# A minibinder against the helical face of a Rho N-terminal-like domain protein

A phenylalanine flanked by arginines marks the binding site on the target, a Rho termination factor-like N-terminal domain-containing protein from Thermodesulfobacteriota. Around it lies a helical surface that mixes leucines and aromatic rings with charged, mostly basic, side chains. The binder is a 90-residue minibinder. Every structure and effect described here is computed rather than measured, by comparing the predicted interfaces of its variants.

Target sequence: MAELPKLEKKLEKMTVKELREIALQIPEIQGVHGMNKEELISALKKVYGIEEEPRKVGGSMRELKAKIAKFKELAAKAKEAGDLEKYERYRKLASRFKKRTRKLAKKAAA

Starting binder sequence: QHLNPAEIVNISDRQFRRILRILRGDYDRLQDIAAAAPSEAEGDIIRGFAHDALAEIRRLEGISASDPRAVRELRSAVIDMLLYEEIFAQ

Co-folded model of the target and the binder:
């Protein structure tokens, strides 16, 4: 695999010209001259293994709801194991998490 | 540094204070996780839980290990912190 150029700063802080110059050095990225800034950043993050930014607030809420489901799974496992102390703590924290997530969803809808 | 809540039974004051110092380190790590969160919304939620944890740590630092409820409440704080790590460190 070809060596990737060193990134001197965050991709989001680079100009379109800087992003294009880096992308042209990477054969896996095609159509570089036709890309806008957002497309260049997305393509470079993929090649460099940088995690993509979360989707809009709606996508972030979906991820947070998935974490609530993990809370409930952990609580159920604690109950099956007979660890009622863990079970009670996990249920309390899951309820608090759900409340905070709901508050953020209302803020985003406003 | 990892804590086992099942071992937090009939501990000395020295052990009680040692566990609280470990929890403060865990709090710092949770703040780092919040700062690295992929969205401001997720970071805010994590920070809210971190602040709850710190408030409990500070309260427990102000009580004697001989208080009848101190060890149970310390164990609860440890259980909470382990859960936060499991959920948010991913």
């Amino acid at each position: 695999m070809a060596e990737l150029p060193k990134l001197e700063k965050k991709l989001e802080k680079m100009t379109v010209k800087e992003l294009r110059e880096i992308a042209l050095q990477i054969p896996e990225i095609q159509g570089v001259h036709g890309m806008n800034k957002e497309e260049l950043i997305s393509a470079l993050k993929k090649v460099y293994g940088i995690e993509e930014e979360p989707r809009k607030v709606g996508g972030s809420m979906r991820e947070l709801k998935a974490k609530i489901a993990k809370f409930k799974e952990l609580a159920a496992k604690a109950k099956e194991a007979g660890d009622l102390e863990k079970y009670e703590r996990y249920r309390k924290l899951a309820s608090r998490f759900k409340k905070r997530t709901r508050k953020l969803a209302k803020k985003a809808a406003a | 540094q990892h804590l086992n809540p099942a071992e937090i039974v009939n501990i000395s004051d020295r052990q009680f204070r040692r566990i609280l110092r470990i929890l403060r380190g865990d709090y710092d790590r949770l703040q780092d996780i919040a700062a690295a969160a992929p969205s401001e919304a997720e970071g805010d939620i994590i920070r809210g839980f971190a602040h709850d944890a710190l408030a409990e740590i500070r309260r427990l630092e102000g009580i004697s290990a001989s208080d009848p409820r101190a060890v149970r409440e310390l164990r609860s704080a440890v259980i909470d912190m382990l859960l936060y790590e499991e959920i948010f460190a991913q």

On the binder's second helix, E42 lies against target L64 and K67, I45 and F49 meet the phenylalanine, F97, and D52 pairs with target R96 and R100. On its third helix, I79, L83 and I87 cover a patch that includes target F71, L74, Y90 and L93, while R75 and D80 form salt bridges with target E85 and R89, respectively. Each trial alters the working design, meaning the best variant so far, and its swaps are carried forward only if they improve on it.

## The second helix and its neighbours

The predicted affinity conferred by F49W trails that of the starting design. Binder F49 rests against target R96, F97 and R100, whereas the tryptophan variant cannot be placed on the target with confidence. The larger ring may fit poorly among these side chains, although no reliable structure confirms this.

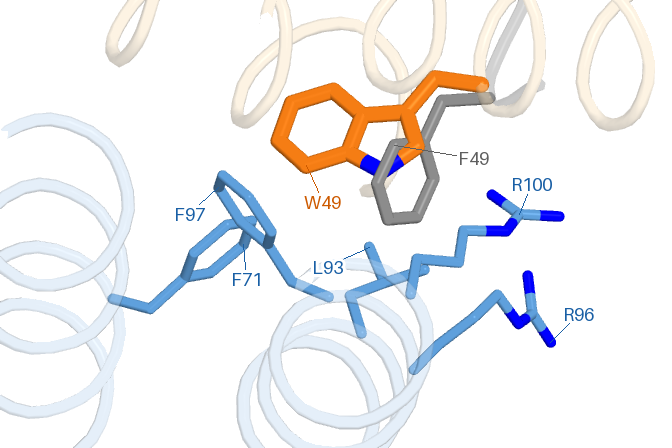
F49W beside target R96, F97 and R100, with the old side chain in gray, the new one in orange and target residues in blue. Only one of the repeated predictions is pictured each time, with dashes for its possible hydrogen bonds; the text goes by what most predictions agree on, which may be fewer bonds.

According to the prediction, the E42M variant binds far better than the starting design. The binder's glutamate forms a salt bridge with target K67, but also sits near the like charge of E63. Methionine lies against target E63, L64 and K67, and binder S39 gains a hydrogen bond to E63, while binder F88 loses touch with K67. Relief of charge repulsion probably outweighs the lost salt bridge. This variant becomes the working design.

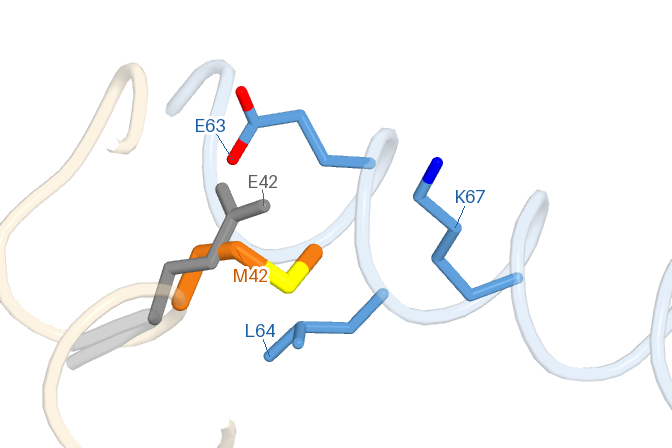
E42M with target E63, L64 and K67.

Against the working design, the variant with P38D and Y84F loses heavily on predicted affinity. Binder P38 leans on target E63, but the aspartate only grazes target R55, and the hydrogen bond from binder S39 disappears. Binder F84 does not keep the tyrosine's steady contact with target L93. A new negative charge near E63 could be to blame, but either swap may contribute.

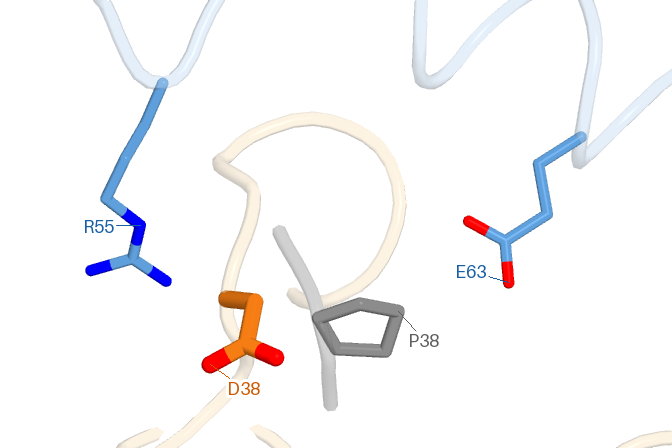
P38D with target R55 and E63.

The modelled affinity conferred by D52Y falls short of the working design's. The binder's aspartate forms salt bridges with target R96 and R100. Tyrosine lies along both arginines and hydrogen-bonds to R100, which suggests that contact from a neutral side chain does not replace charge pairing here.

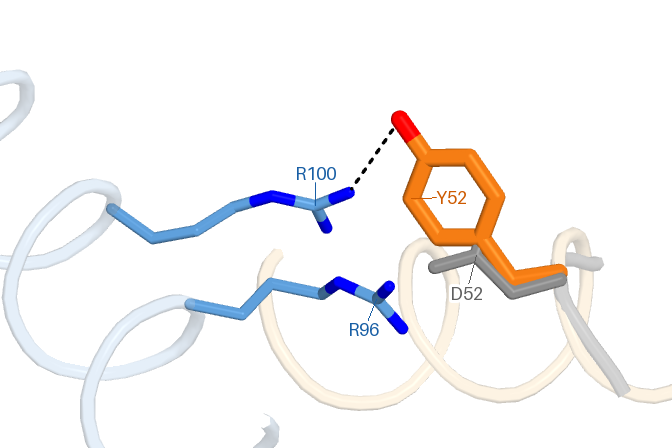
D52Y beside target R96 and R100.

With F49Y and F88Y together, the design is predicted to bind far worse than the working design. Both binder phenylalanines touch target F97, and the double tyrosine variant has no dependable pose. Burying a hydroxyl without a partner is generally costly, but the trial cannot show whether this happens at either position.

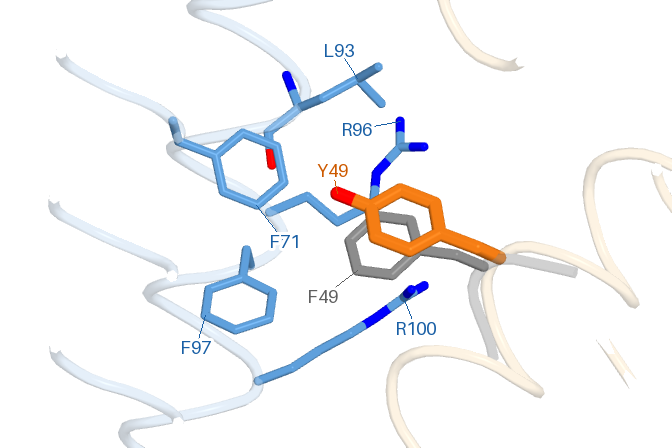
F49Y among target L93, R96, F97 and R100.

Set against the working design, the I45Y variant loses on computed affinity. Binder I45 nestles among target L64, F97, T101 and L104. Tyrosine reaches R100 and hydrogen-bonds to T101, and the backbone of binder G48 gains a bond to R100, but position 45 no longer touches F97. The added polar contacts seem not to repay the loss of the isoleucine's nonpolar fit.

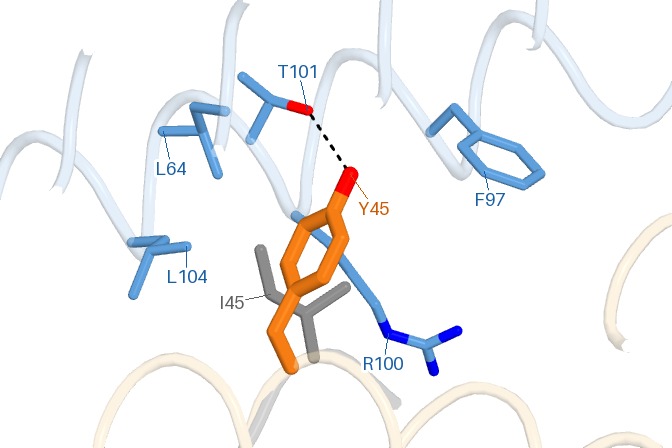
I45Y with target L64, F97, R100, T101 and L104.

## The loop and the hydrophobic centre

The affinity expected from S39Y lies far below that of the working design. Serine in this binder loop hydrogen-bonds to target E63. Tyrosine keeps that bond, adds another to the backbone of target S60, and rests on E63 and L64. These contacts do not explain the loss, and they show that a busier interface need not rank higher.

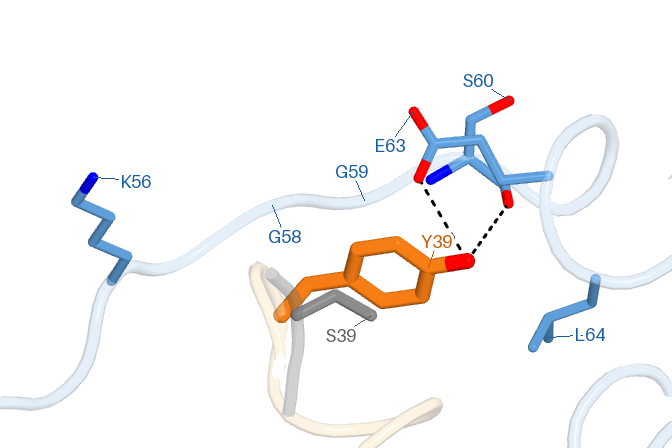
S39Y near target S60, E63 and L64.

According to the prediction, the variant combining F49Y and L83W binds far worse than the working design. Binder F49 ordinarily meets target R96 and F97, while binder L83 sits among F71, L74, Y90 and L93. No trustworthy arrangement emerges once both are enlarged. Crowding is plausible, but F49Y has now appeared in two unfavorable pairs, so the tryptophan cannot be singled out.

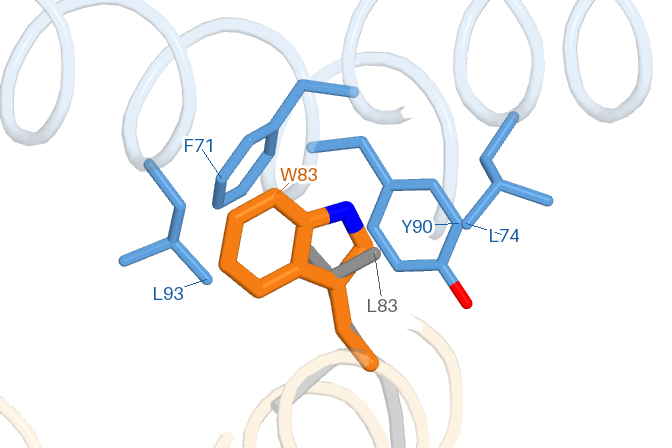
L83W among target F71, L74, Y90 and L93.

Against the working design, the pairing of S39R and I87F loses by a wide margin on predicted affinity. It replaces the serine bonded to target E63 and an isoleucine that touches target K67, K70, F71 and L74. Arginine might seem a natural partner for E63, but the modelled complex is too uncertain to show what either new side chain does.

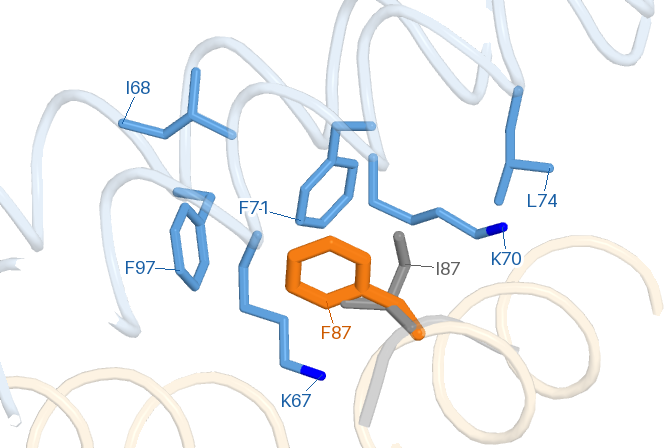
I87F beside target K67, K70, F71 and L74.

The computed affinity conferred by F49L with S76A trails that of the working design. Leucine at binder position 49 keeps target R96 and picks up R100, but lets go of F97, which binder M42 now touches. Alanine at 76 meets target R89 just as serine does. Losing the contact between the two aromatic rings is a reasonable explanation, although the swaps are not tested separately.

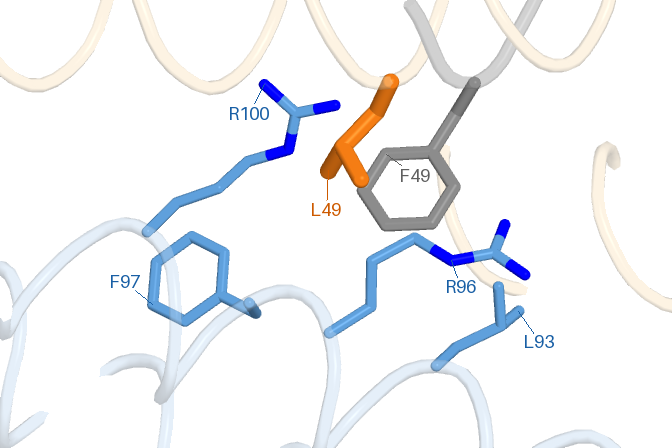
F49L with target L93, R96, F97 and R100.

## The arginine pair and the surroundings of target F97

The D52H variant is predicted to bind the target worse than the working design. Histidine touches target R96 but makes neither of the aspartate's salt bridges to R96 and R100. Since histidine is mostly uncharged at neutral pH, this result and that of D52Y both point to a preference for negative charge at this binder position.

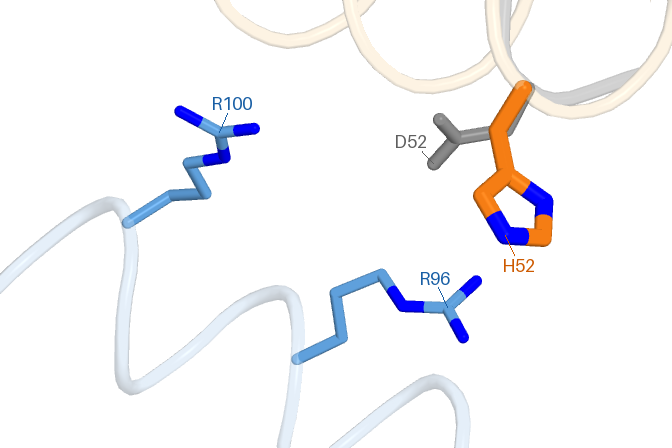
D52H beside target R96 and R100.

Against the working design, the variant with M42L and F49M roughly ties on modelled affinity. Binder L42 keeps the methionine's contacts with target E63, L64 and K67 and extends to F97. Binder M49 retains target R96 and F97 and adds L93. A flexible nonpolar chain may thus stand in for the ring, unless the two swaps have opposing effects that cancel. Neither is kept from this trial.

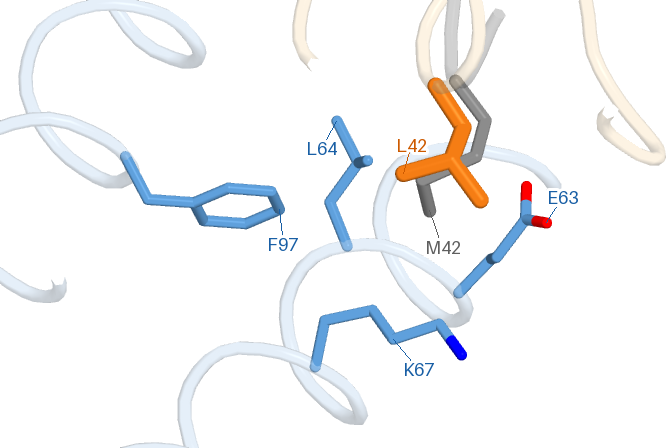
M42L with target E63, L64, K67 and F97.

The predicted affinity conferred by I45V with I79V falls far behind that of the working design. Binder I45 touches target L64, F97, T101 and L104, and binder I79 lies against E85, K86, R89 and Y90. Each valine is only one carbon smaller, yet the variant has no reliable placement. Thinner packing on both helices at once may be responsible.

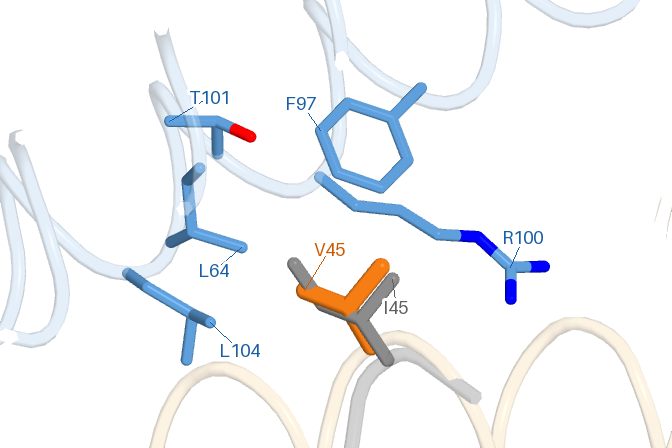
I45V among target L64, F97, T101 and L104.

According to the prediction, the variant carrying D52E and L83E binds far worse than the working design. Its pose is uncertain, so only the old contacts offer guidance. D52E preserves the charge facing target R96 and R100 on a longer chain, whereas L83E puts a carboxylate where leucine meets target F71, L74, Y90 and L93. The latter is chemically the likelier cause, though it is not isolated.

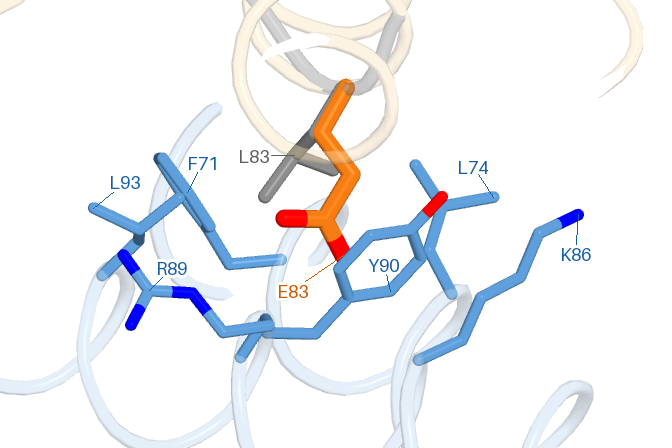
L83E with target F71, L74, Y90 and L93.

## The third helix and the rim of the site

Compared with the working design, the variant with D80W and I87W comes out about even on predicted affinity. Binder W80 trades the salt bridge to target R89 for packing along R89, K92, L93 and R96. Binder W87 stays against target K70, F71 and L74 and adds a hydrogen bond to Y90. The binder also shifts, and its D52 and R75 lose their salt bridges to target R96 and E85, respectively. New packing appears to offset lost charge pairing, and the working design stays as it is.

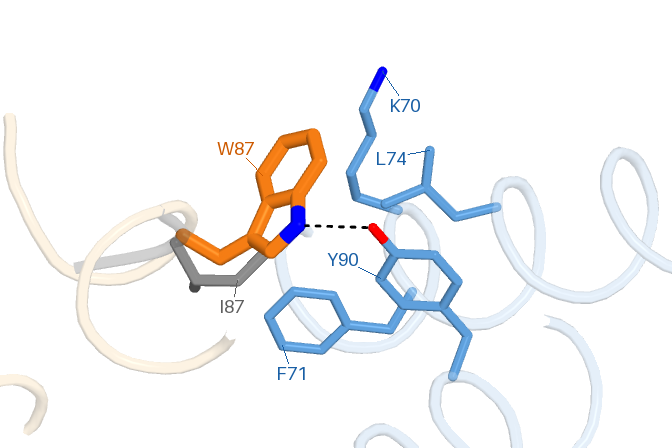
I87W beside target K70, F71, L74 and Y90.

The modelled affinity conferred by M42L with S76H exceeds that of the working design. Binder L42 again adds target F97 to the methionine's contacts. At binder position 76, where serine touches only target R89, histidine also lies against E85 and hydrogen-bonds to it. The earlier tie involving M42L suggests that histidine contributes, but that trial also changed position 49 and cannot settle the matter. Both swaps enter the working design.

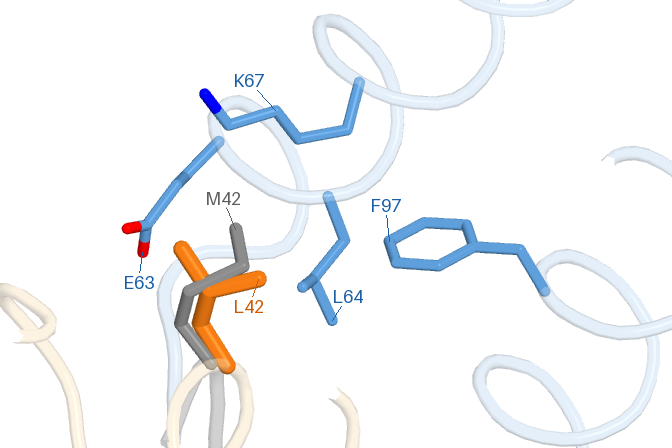
M42L among target E63, L64, K67 and F97.

The Q90D variant is predicted to bind much as the working design does. Glutamine and aspartate alike only brush target K67 from the binder's C-terminus. An opposite charge probably offers little when it is so loosely held near its partner, and the swap is not retained.

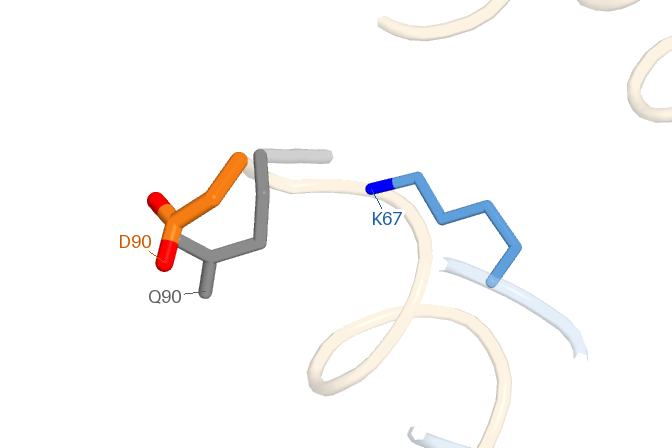
Q90D near target K67.

Against the working design, the variant with D44E and L83I wins on computed affinity. Binder D44 has no consistent contact, whereas the longer glutamate reaches target L104. Binder I83 keeps target Y90 and L93, gives up F71 and L74, and gains R89. Nearby, target Y90 acquires a hydrogen bond with binder E86 and loses its contact with binder I79. The gain could come from longer reach at 44, repacking around 83, or both, and the two swaps are carried forward.

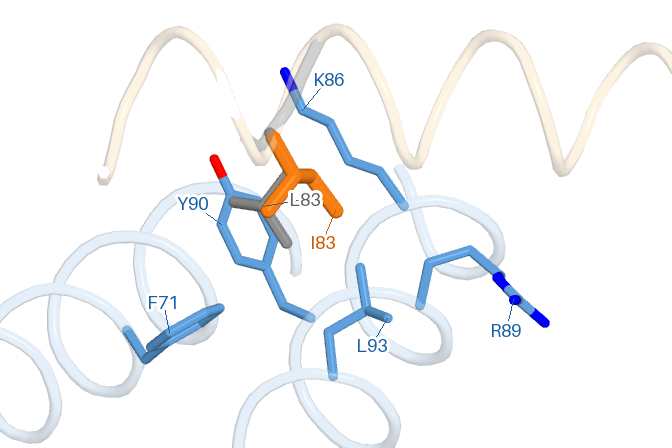
L83I with target F71, R89, Y90 and L93.

The affinity expected from D80L trails that of the working design by a large margin. Leucine preserves the contact with target L93 but forfeits the salt bridge to R89. Binder R75 also parts from target E85, and binder L42 from target E63. Aspartate may help to hold the third helix in place. Tryptophan was tolerated here alongside I87W, perhaps because that pair supplied broad packing that leucine cannot.

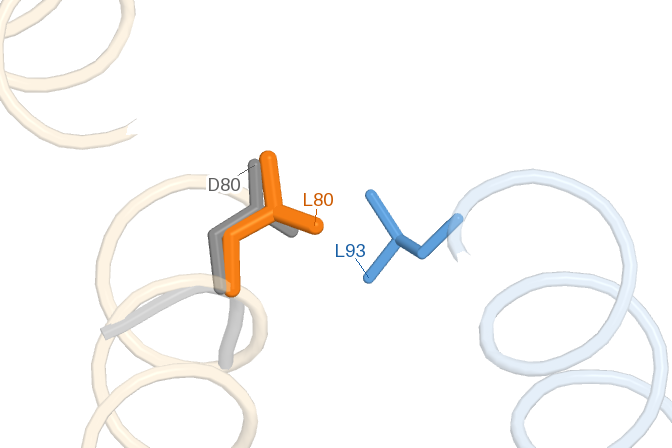
D80L beside target L93.

## The interface as a whole

The best design of the series differs from the start by E42L, D44E, S76H and L83I. Its interface is modelled with confidence, and it is predicted to bind far better than the starting design.

Final binder sequence: QHLNPAEIVNISDRQFRRILRILRGDYDRLQDIAAAAPSEALGEIIRGFAHDALAEIRRLEGISASDPRAVRELRHAVIDMLIYEEIFAQ

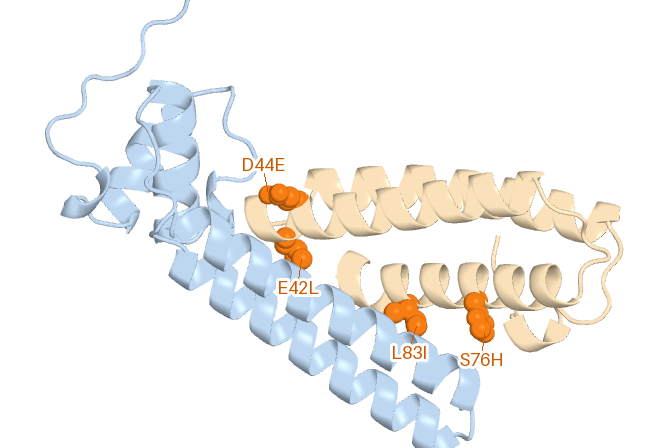
The final complex, with the target in pale blue, the binder in pale orange and side chains that differ from the start as orange spheres.

The predictions favor a binder with a fitted nonpolar centre and complementary charges around it. On the second helix, position 42 does best with an uncharged chain such as methionine or leucine beside target E63 and L64. Isoleucine at 45 and phenylalanine at 49 cover target F97, with methionine a possible alternative at 49, and aspartate at 52 pairs with target R96 and R100. In the preceding loop, the favored residues are P38 and the small S39, both against target E63.

On the third helix, the predictions favor isoleucines at 79 and 87 and leucine or isoleucine at 83, spread over the surface around target F71, Y90 and L93, with F88 against target F97. Binder R75 and D80 supply the opposite charges for target E85 and R89. Histidine at 76 and glutamate at 44 extend the rim, although each is supported only as half of a pair.

The predictions argue against an acidic residue next to target E63, against uncharged replacements for D52, and against removing the charge at 80 without compensating packing. They also disfavor tyrosine at 39 or 45 and tryptophan at 49. With less certainty, because the swaps came in pairs, they discourage tyrosine at 49, a charged or very bulky side chain at 83, and shortening the isoleucines at 45 and 79 together.